# Reading substitutions in a minibinder against a CRM domain protein

The target is a CRM domain-containing protein from Betaproteobacteria.

Target sequence: MKSLSSAERRLLKARAHALRPVVTVGNQRLSASLLKEIETSLRAHDLIKIRVTGDDRDLRQAVLGEICNRTGASPVQHIGKILVVYRENTEPPAPAPKKRAVRKQPRRAKRSFQNT

Starting binder: QFVKDLSEEQKRAYYLWLREHLIQYGYEDEDVTIEQIKNFPEDDLELYLQYFRKYLREEGLEHILNQ

Folding the sequences together gives this model.
């Protein structure tokens, strides 16, 4: 677990702004299967939104803490029923095209990673 | 410009926009009432105000927040 500077947290909040939740935690209960789904999402994306149903903010905050404790993610934001977490994805940097890679702009399918 | 520096009319325009904007991104309307938005963390409100200003600029309405 790494601490986020204020500047890092602000940038992460800005990136999260347009994301849609990838996982919904029902009844403020974090099951083993949901935790596995969250882990899979964090391996695919370093920053995700998680919806937690239920009216008790303290329970939602506890769910946020448990997610971060179990996955090593850092809490970024908790507004309403939406949690935002970040875990650095240590993907090797894609080989930066030093040459002018003539990317014929292949029609790249957008990844559907923030749909509900 | 900070939210505290806005007039009450400007604040209401901002909060109404923010509520609709957050609902678009998966927030429940019961969790983003105007009263709840007023109590959001200050850092989040200041960040979202920058987005509201960008929205107004794109709509030709930036004068609503007049600097």
């Amino acid at each position: 677990m790494k601490s986020l500077s204020s500047a890092e947290r602000r940038l992460l909040k800005a990136r999260a702004h347009a994301l849609r939740p990838v996982v919904t935690v029902g009844n403020q209960r974090l099951s083993a299967s949901l935790l596995k789904e969250i882990e899979t999402s964090l391996r695919a994306h370093d920053l995700i939104k998680i919806r937690v149903t239920g009216d008790d903010r303290d329970l939602r905050q506890a769910v946020l803490g448990e997610i971060c404790n179990r996955t090593g993610a850092s809490p970024v934001q908790h507004i309403g029923k939406i949690l935002v977490v970040y875990r650095e994805n240590t993907e090797p940097p894609a080989p930066a095209p030093k040459k002018r890679a003539v990317r014929k702009q292949p029609r790249r399918a957008k990844r559907s990673f923030q749909n509900t | 410009q900070f939210v505290k520096d806005l007039s009450e009319e400007q604040k209401r325009a901002y909060y109404l926009w923010l509520r609709e904007h957050l609902i678009q991104y998966g927030y429940e309307d019961e969790d983003v009432t105007i009263e709840q938005i007023k109590n959001f963390p200050e850092d989040d409100l200041e960040l979202y105000l920058q987005y509201f200003r960008k929205y107004l600029r794109e709509e030709g309405l930036e004068h609503i927040l007049n600097q």

All structures and all gains or losses in binding are computed predictions, untested by experiment.

## 1. Y25N+Y27A

Problem: What follows when Y25N+Y27A removes aromatic rings from the binder's first helix and the adjoining loop?

Solution: The mutant ranks lower than the starting design. Y25 lay against target A18, and Y27 against target I79 and I82; now no reliable binding pose emerges. Lost hydrophobic packing is a likely cause, though neither substitution can be singled out.

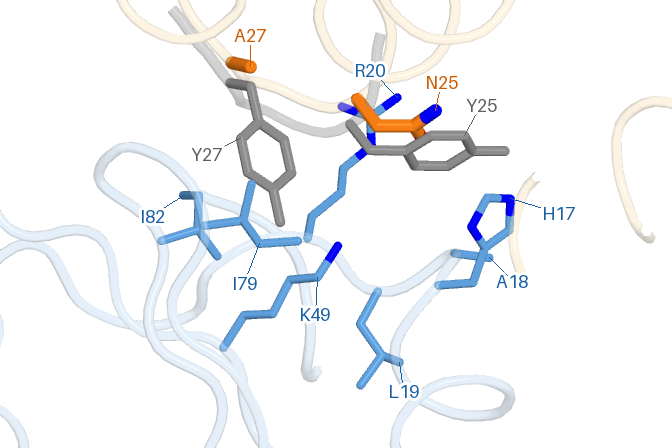
Y25N+Y27A overlaid on the earlier pose near target A18, I79 and I82, with old side chains gray, new ones orange and target residues blue. These views use one predicted model apiece and draw its polar contacts as dashes; some don't hold up in repeat predictions, and the text doesn't count them.

## 2. E28D+Q50E

Problem: E28D+Q50E shortens a loop acid and adds a negative charge to helix 3. How does it fare?

Solution: It outperforms the start in silico and becomes the current lead. Binder E28 only grazed target K81, whereas D28 forms salt bridges with target R51 and K81. E50 turns a marginal contact with target R10 into a salt bridge, and binder L47 also settles against that arginine. Better charge pairing probably explains the joint gain.

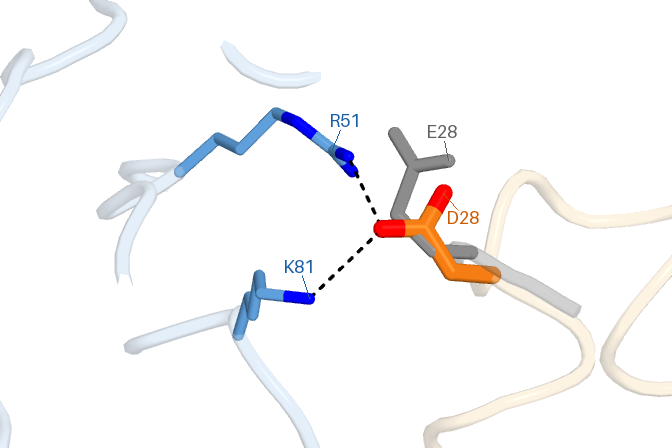
E28D beside target R51 and K81.

## 3. Y25M

Problem: How does Y25M, placing a flexible hydrophobic chain in helix 1, compare?

Solution: It ranks about level with the current lead, which stays. Y25 touched target H17 and A18. M25 keeps the histidine contact, leaves the alanine and gains a backbone hydrogen bond with target R20, apparently an even trade.

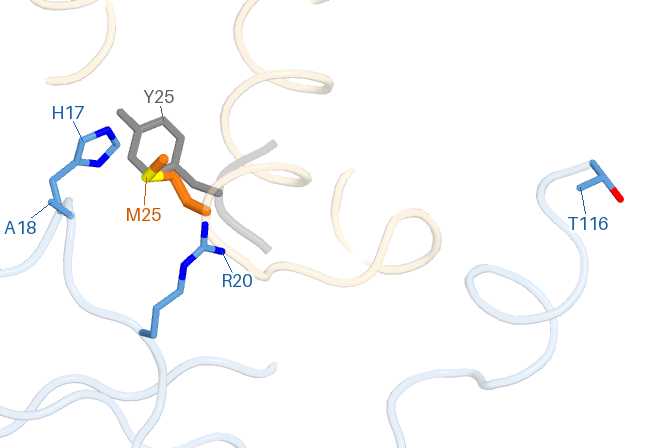
Y25M with target H17, A18 and R20.

## 4. F40Y

Problem: F40Y adds a hydroxyl to a ring in a binder loop. What is the effect?

Solution: The mutant underperforms in silico. Either ring rests on target I79, but binder D31 loses contact with target G80. The hydroxyl may be awkward to accommodate beside this nonpolar surface.

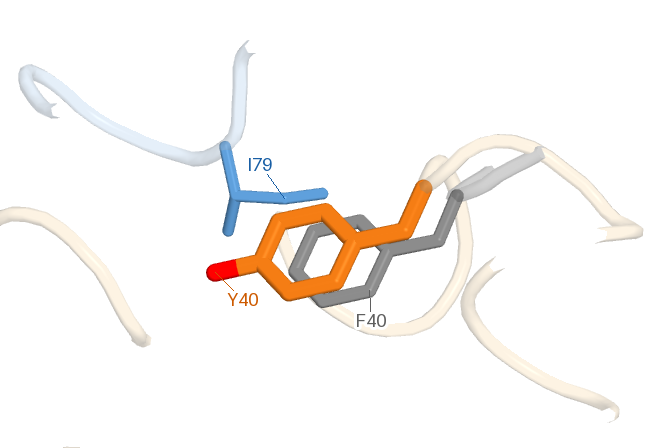
F40Y next to target I79.

## 5. Y25Q

Problem: Where does Y25Q, with a polar amide in helix 1, rank?

Solution: Lower than the current lead. Q25 retains target H17 but loses target A18, and the binder shifts. Methionine gave up the same contact without penalty, so glutamine's polarity or the altered pose is the likelier cause.

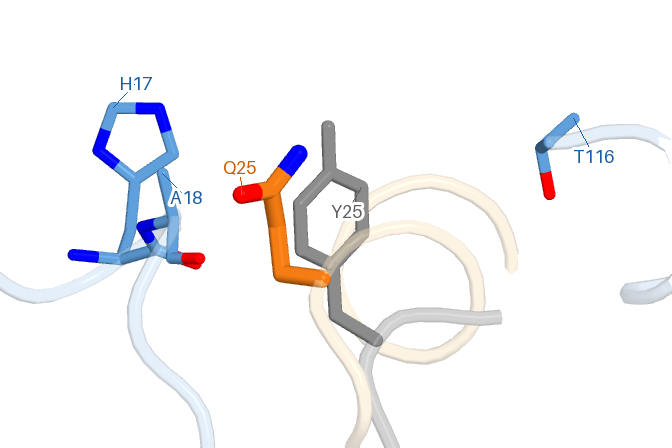
Y25Q near target H17 and A18.

## 6. Y27N

Problem: What happens when Y27N exchanges a loop ring for a small amide?

Solution: The design ranks lower. Y27 covered target I79 and I82, while N27 reaches only I82. The binder moves, gaining contacts elsewhere but losing others, including the salt bridge from its E30 to target K81. The large ring probably helps seat the loop.

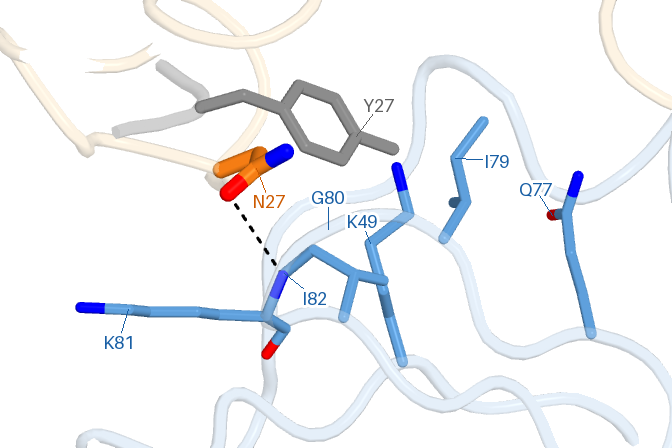
Y27N among target I79, K81 and I82.

## 7. D44S

Problem: D44S replaces an acid in helix 3 with a neutral hydroxyl. How does the ranking respond?

Solution: It falls sharply. D44 made a salt bridge with target K13, a hydrogen bond with target Q77 and close contact with target I79. With serine, the binder cannot be placed reliably, suggesting that the aspartate anchors this region.

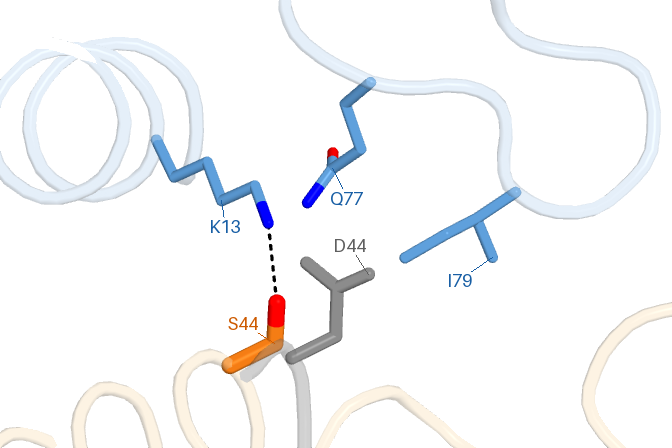
D44S with target K13, Q77 and I79.

## 8. F40M

Problem: F40M keeps this loop position hydrophobic while making it flexible. What results?

Solution: The mutant underperforms badly in silico. F40 sat against target I79, and the methionine version has no dependable pose. Hydrophobicity alone seems insufficient, so the ring's flat, rigid shape may matter.

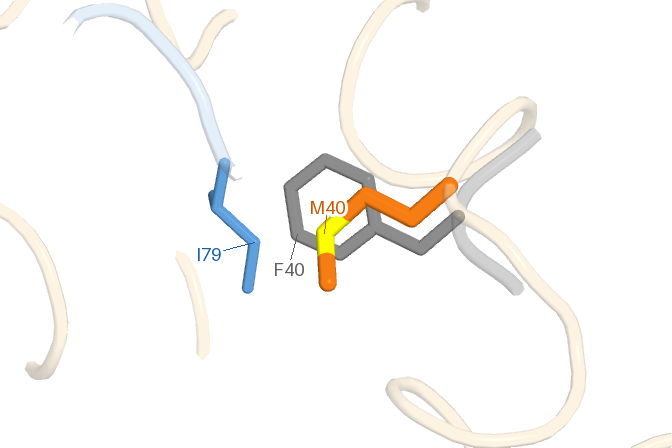
F40M beside target I79.

## 9. D31S

Problem: What does removing a negative charge from the binder loop with D31S do?

Solution: The mutant ranks higher and becomes the current lead. S31 still nestles against target G80 and K81, although the aspartate's salt bridge to that lysine is gone. Binder D28 and E30 already pair with the same lysine, so another acid may cost more in repulsion and lost hydration than it returns.

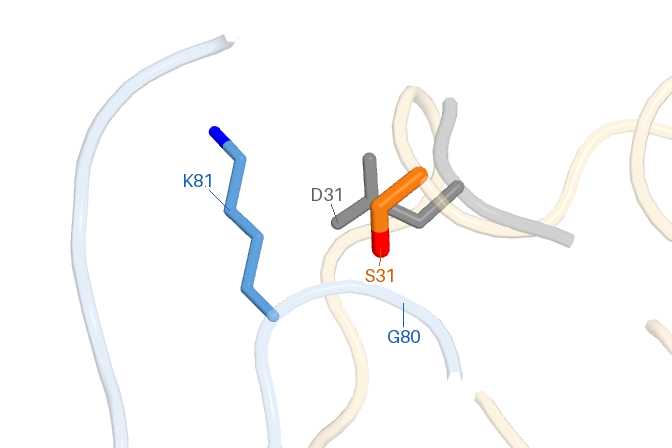
D31S at target G80 and K81.

## 10. P41E

Problem: P41E swaps a loop proline for an acid. How does it compare?

Solution: The ranking is essentially unchanged, and the substitution is not kept. Proline only brushed target I79, while E41 forms a salt bridge with target K13. Added packing elsewhere comes with losses, including the hydrogen bond from binder Y48 to target Q77, and these changes may cancel.

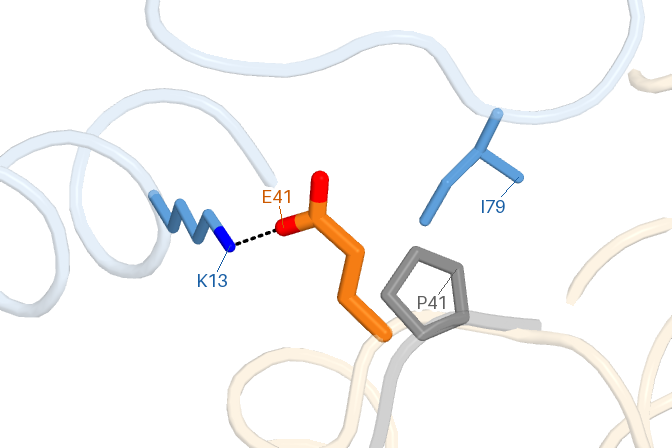
P41E near target K13 and I79.

## 11. F40M with S31 present

Problem: How does the loop substitution F40M fare now that the current lead carries S31?

Solution: Again it ranks far lower. This time M40 is modelled against target I79, as F40 was, and binder H21 gains packing with target H17, but binder Y48 loses its hydrogen bond to target Q77. Reaching the isoleucine apparently does not reproduce the ring's fit.

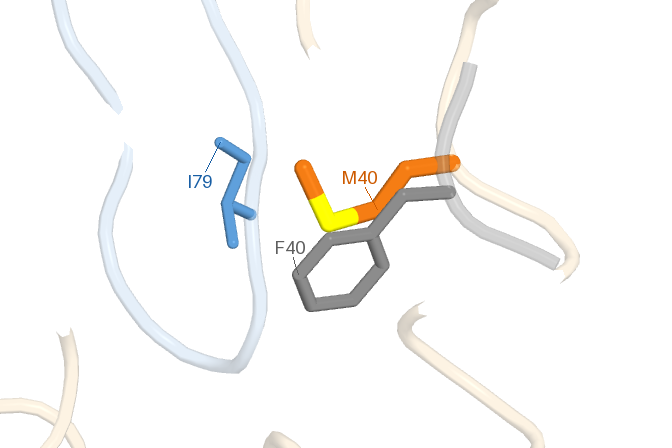
F40M and target I79.

## 12. L16K

Problem: L16K puts a positive charge in place of a helix 1 leucine. What follows?

Solution: It outperforms the current lead in silico and is carried forward. Neither side chain touches the target consistently, so the contacts do not explain the gain.

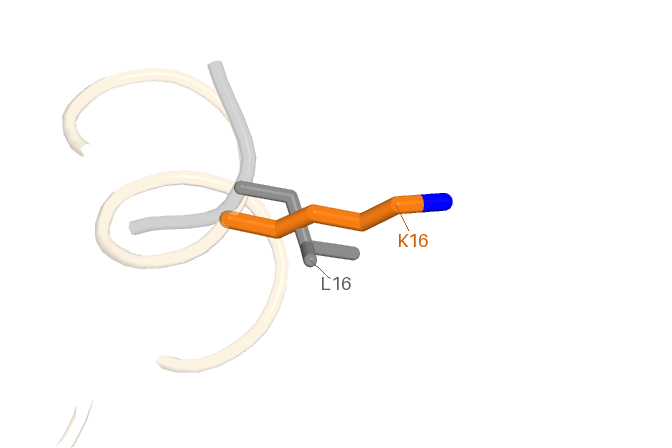
L16K, with no target residue near enough to show.

## 13. Y25Q+Y27W

Problem: How does Y25Q+Y27W, combining an amide in helix 1 with a larger loop ring, rank?

Solution: Far lower. The tyrosines covered target H17, A18, I79 and I82, and the mutant finds no convincing pose. Y25Q was unfavorable alone on an earlier lead; tryptophan's bulk may add to that, but its effect is not isolated.

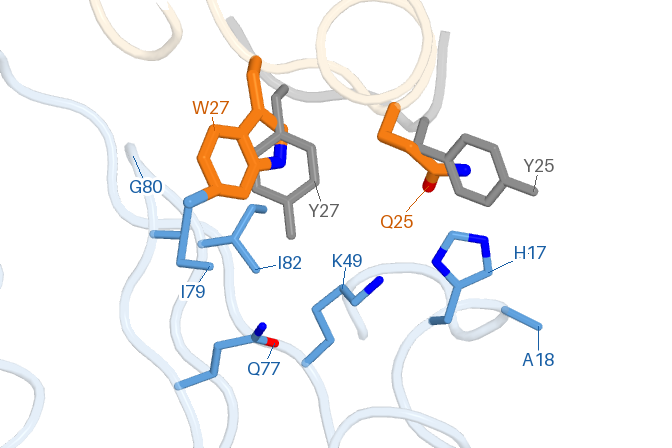
Y25Q+Y27W with target H17, A18, I79 and I82.

## 14. H21Q+F40P

Problem: H21Q+F40P introduces an amide in helix 1 and a proline in a loop. What is the outcome?

Solution: The pair underperforms heavily in silico. H21 hydrogen-bonded to target H17 and F40 leaned on target I79; afterward, the binder's placement is uncertain. The drop fits the other F40 replacements, leaving the share of H21Q unknown.

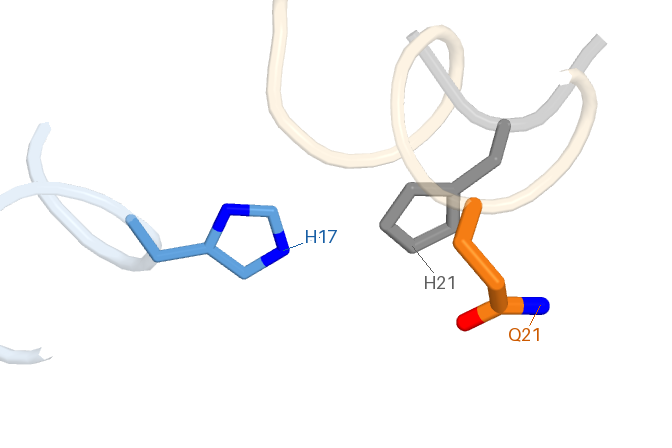
H21Q beside target H17.

## 15. Y27I+Y51H

Problem: What comes of Y27I+Y51H, with a branched chain in the loop and a smaller ring in helix 3?

Solution: A much lower ranking. Y27 met target I79 and I82, and Y51 met target H17, but no trustworthy pose remains. The smaller replacements may cover these surfaces poorly, with either or both responsible.

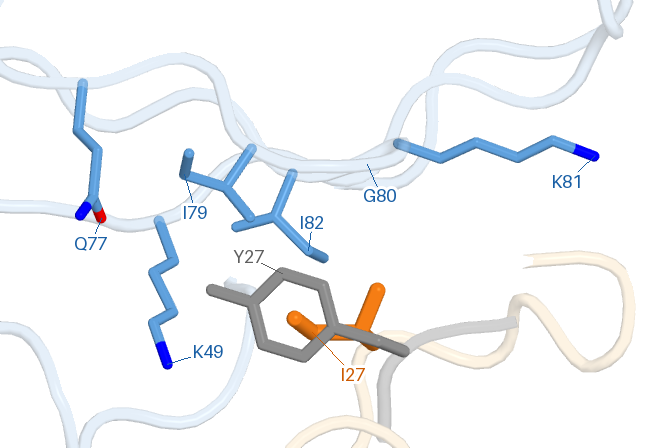
Y27I overlaid on the earlier pose, near target I79 and I82.

## 16. F40H+Y51I

Problem: F40H+Y51I makes a loop ring polar and a helix 3 residue aliphatic. How does it fare?

Solution: It ranks far below the current lead. H40 still touches target I79 and adds a hydrogen bond to the backbone of target G80, while I51 loses the tyrosine's contact with target H17. The pose changes, bringing binder Y27 to target K49 but parting binder S31 from target G80 and K81. The new contacts seem not to compensate.

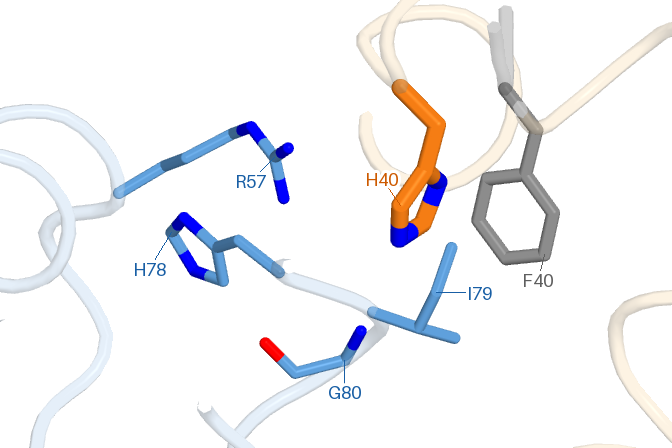
F40H among target H78, I79 and G80.

## 17. D28S+L47V

Problem: What happens when D28S+L47V neutralizes a loop acid and shortens a helix 3 side chain?

Solution: The mutant underperforms by a wide margin in silico. S28 loses the aspartate's salt bridge to target K81. Like leucine, V47 contacts target R10 and K13, yet the bridge from binder E50 to target R10 disappears. Reduced charge pairing is a plausible cause, though the substitutions' effects cannot be separated.

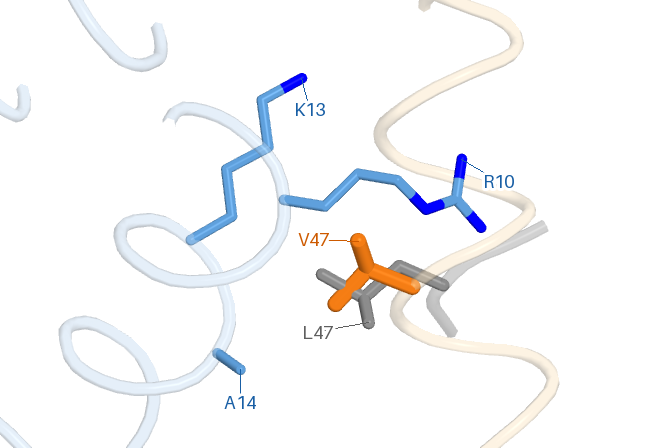
L47V with target R10, K13 and A14.

## 18. Y27F+E30K

Problem: Y27F+E30K removes a hydroxyl and reverses a charge in the same loop. Where does it rank?

Solution: Much lower. Y27 lay across target I79 and I82, and E30 paired with target K81; the mutant lacks a credible pose. Repulsion between binder K30 and target K81 could explain this, although Y27F may contribute.

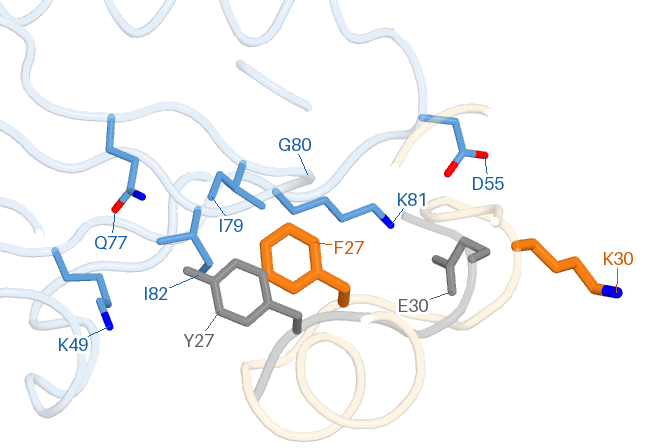
Y27F+E30K near target D55, I79, K81 and I82.

## 19. S31D

Problem: S31D returns this loop position to aspartate. What is the effect?

Solution: The mutant ranks far lower, so serine stays. S31 touched target G80 and K81, whereas D31 regains the salt bridge to the lysine but loses the glycine contact. As in mutant 9, a small neutral residue seems to suit this already acidic loop better.

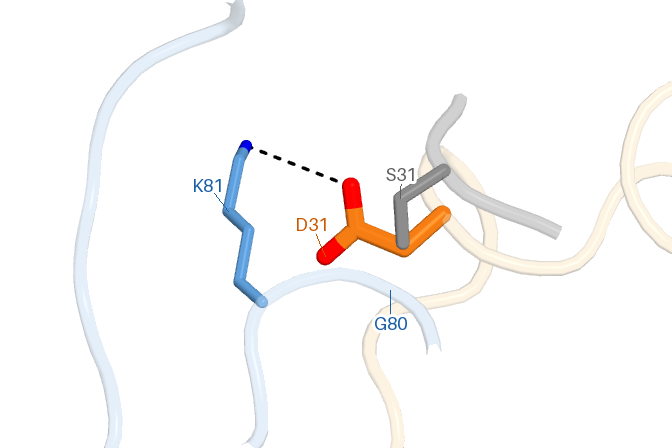
S31D beside target G80 and K81.

## What the target wants

The best design carries L16K+E28D+D31S+Q50E. It ranks far higher than the start, and its interface is predicted with confidence.

Final binder: QFVKDLSEEQKRAYYKWLREHLIQYGYDDESVTIEQIKNFPEDDLELYLEYFRKYLREEGLEHILNQ

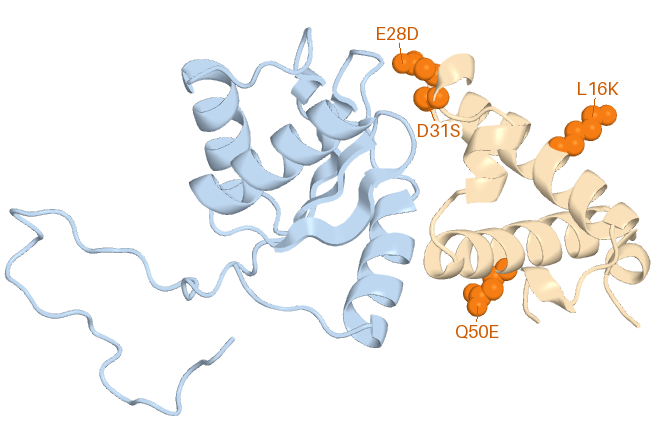
The final complex, with the target pale blue, the binder pale orange and side chains that differ from the start as orange spheres.

The predictions favor aromatic rings against the target's strand isoleucines: binder Y27 across I79 and I82, and binder F40 on I79. Even tyrosine or methionine at position 40 ranks lower. Around target H17, the best design uses a hydrogen bond from H21 and packing from Y25, Y48 and Y51. Of these binder positions, only 25 is varied alone, and it tolerates methionine.

The target's basic residues favor well-placed acids. Binder D44 pairs with target K13 and, like binder Y48, hydrogen-bonds to target Q77. Binder E50 pairs with target R10, with binder L47 packed alongside, while binder D28 and E30 engage target K81. Position 31 does better with serine, and lysine is favored at position 16 for reasons the contacts do not reveal.

The predictions argue against replacing binder F40, trading D44 for serine, putting polar amides at positions 25 or 27, or crowding target K81 with another acid at position 31.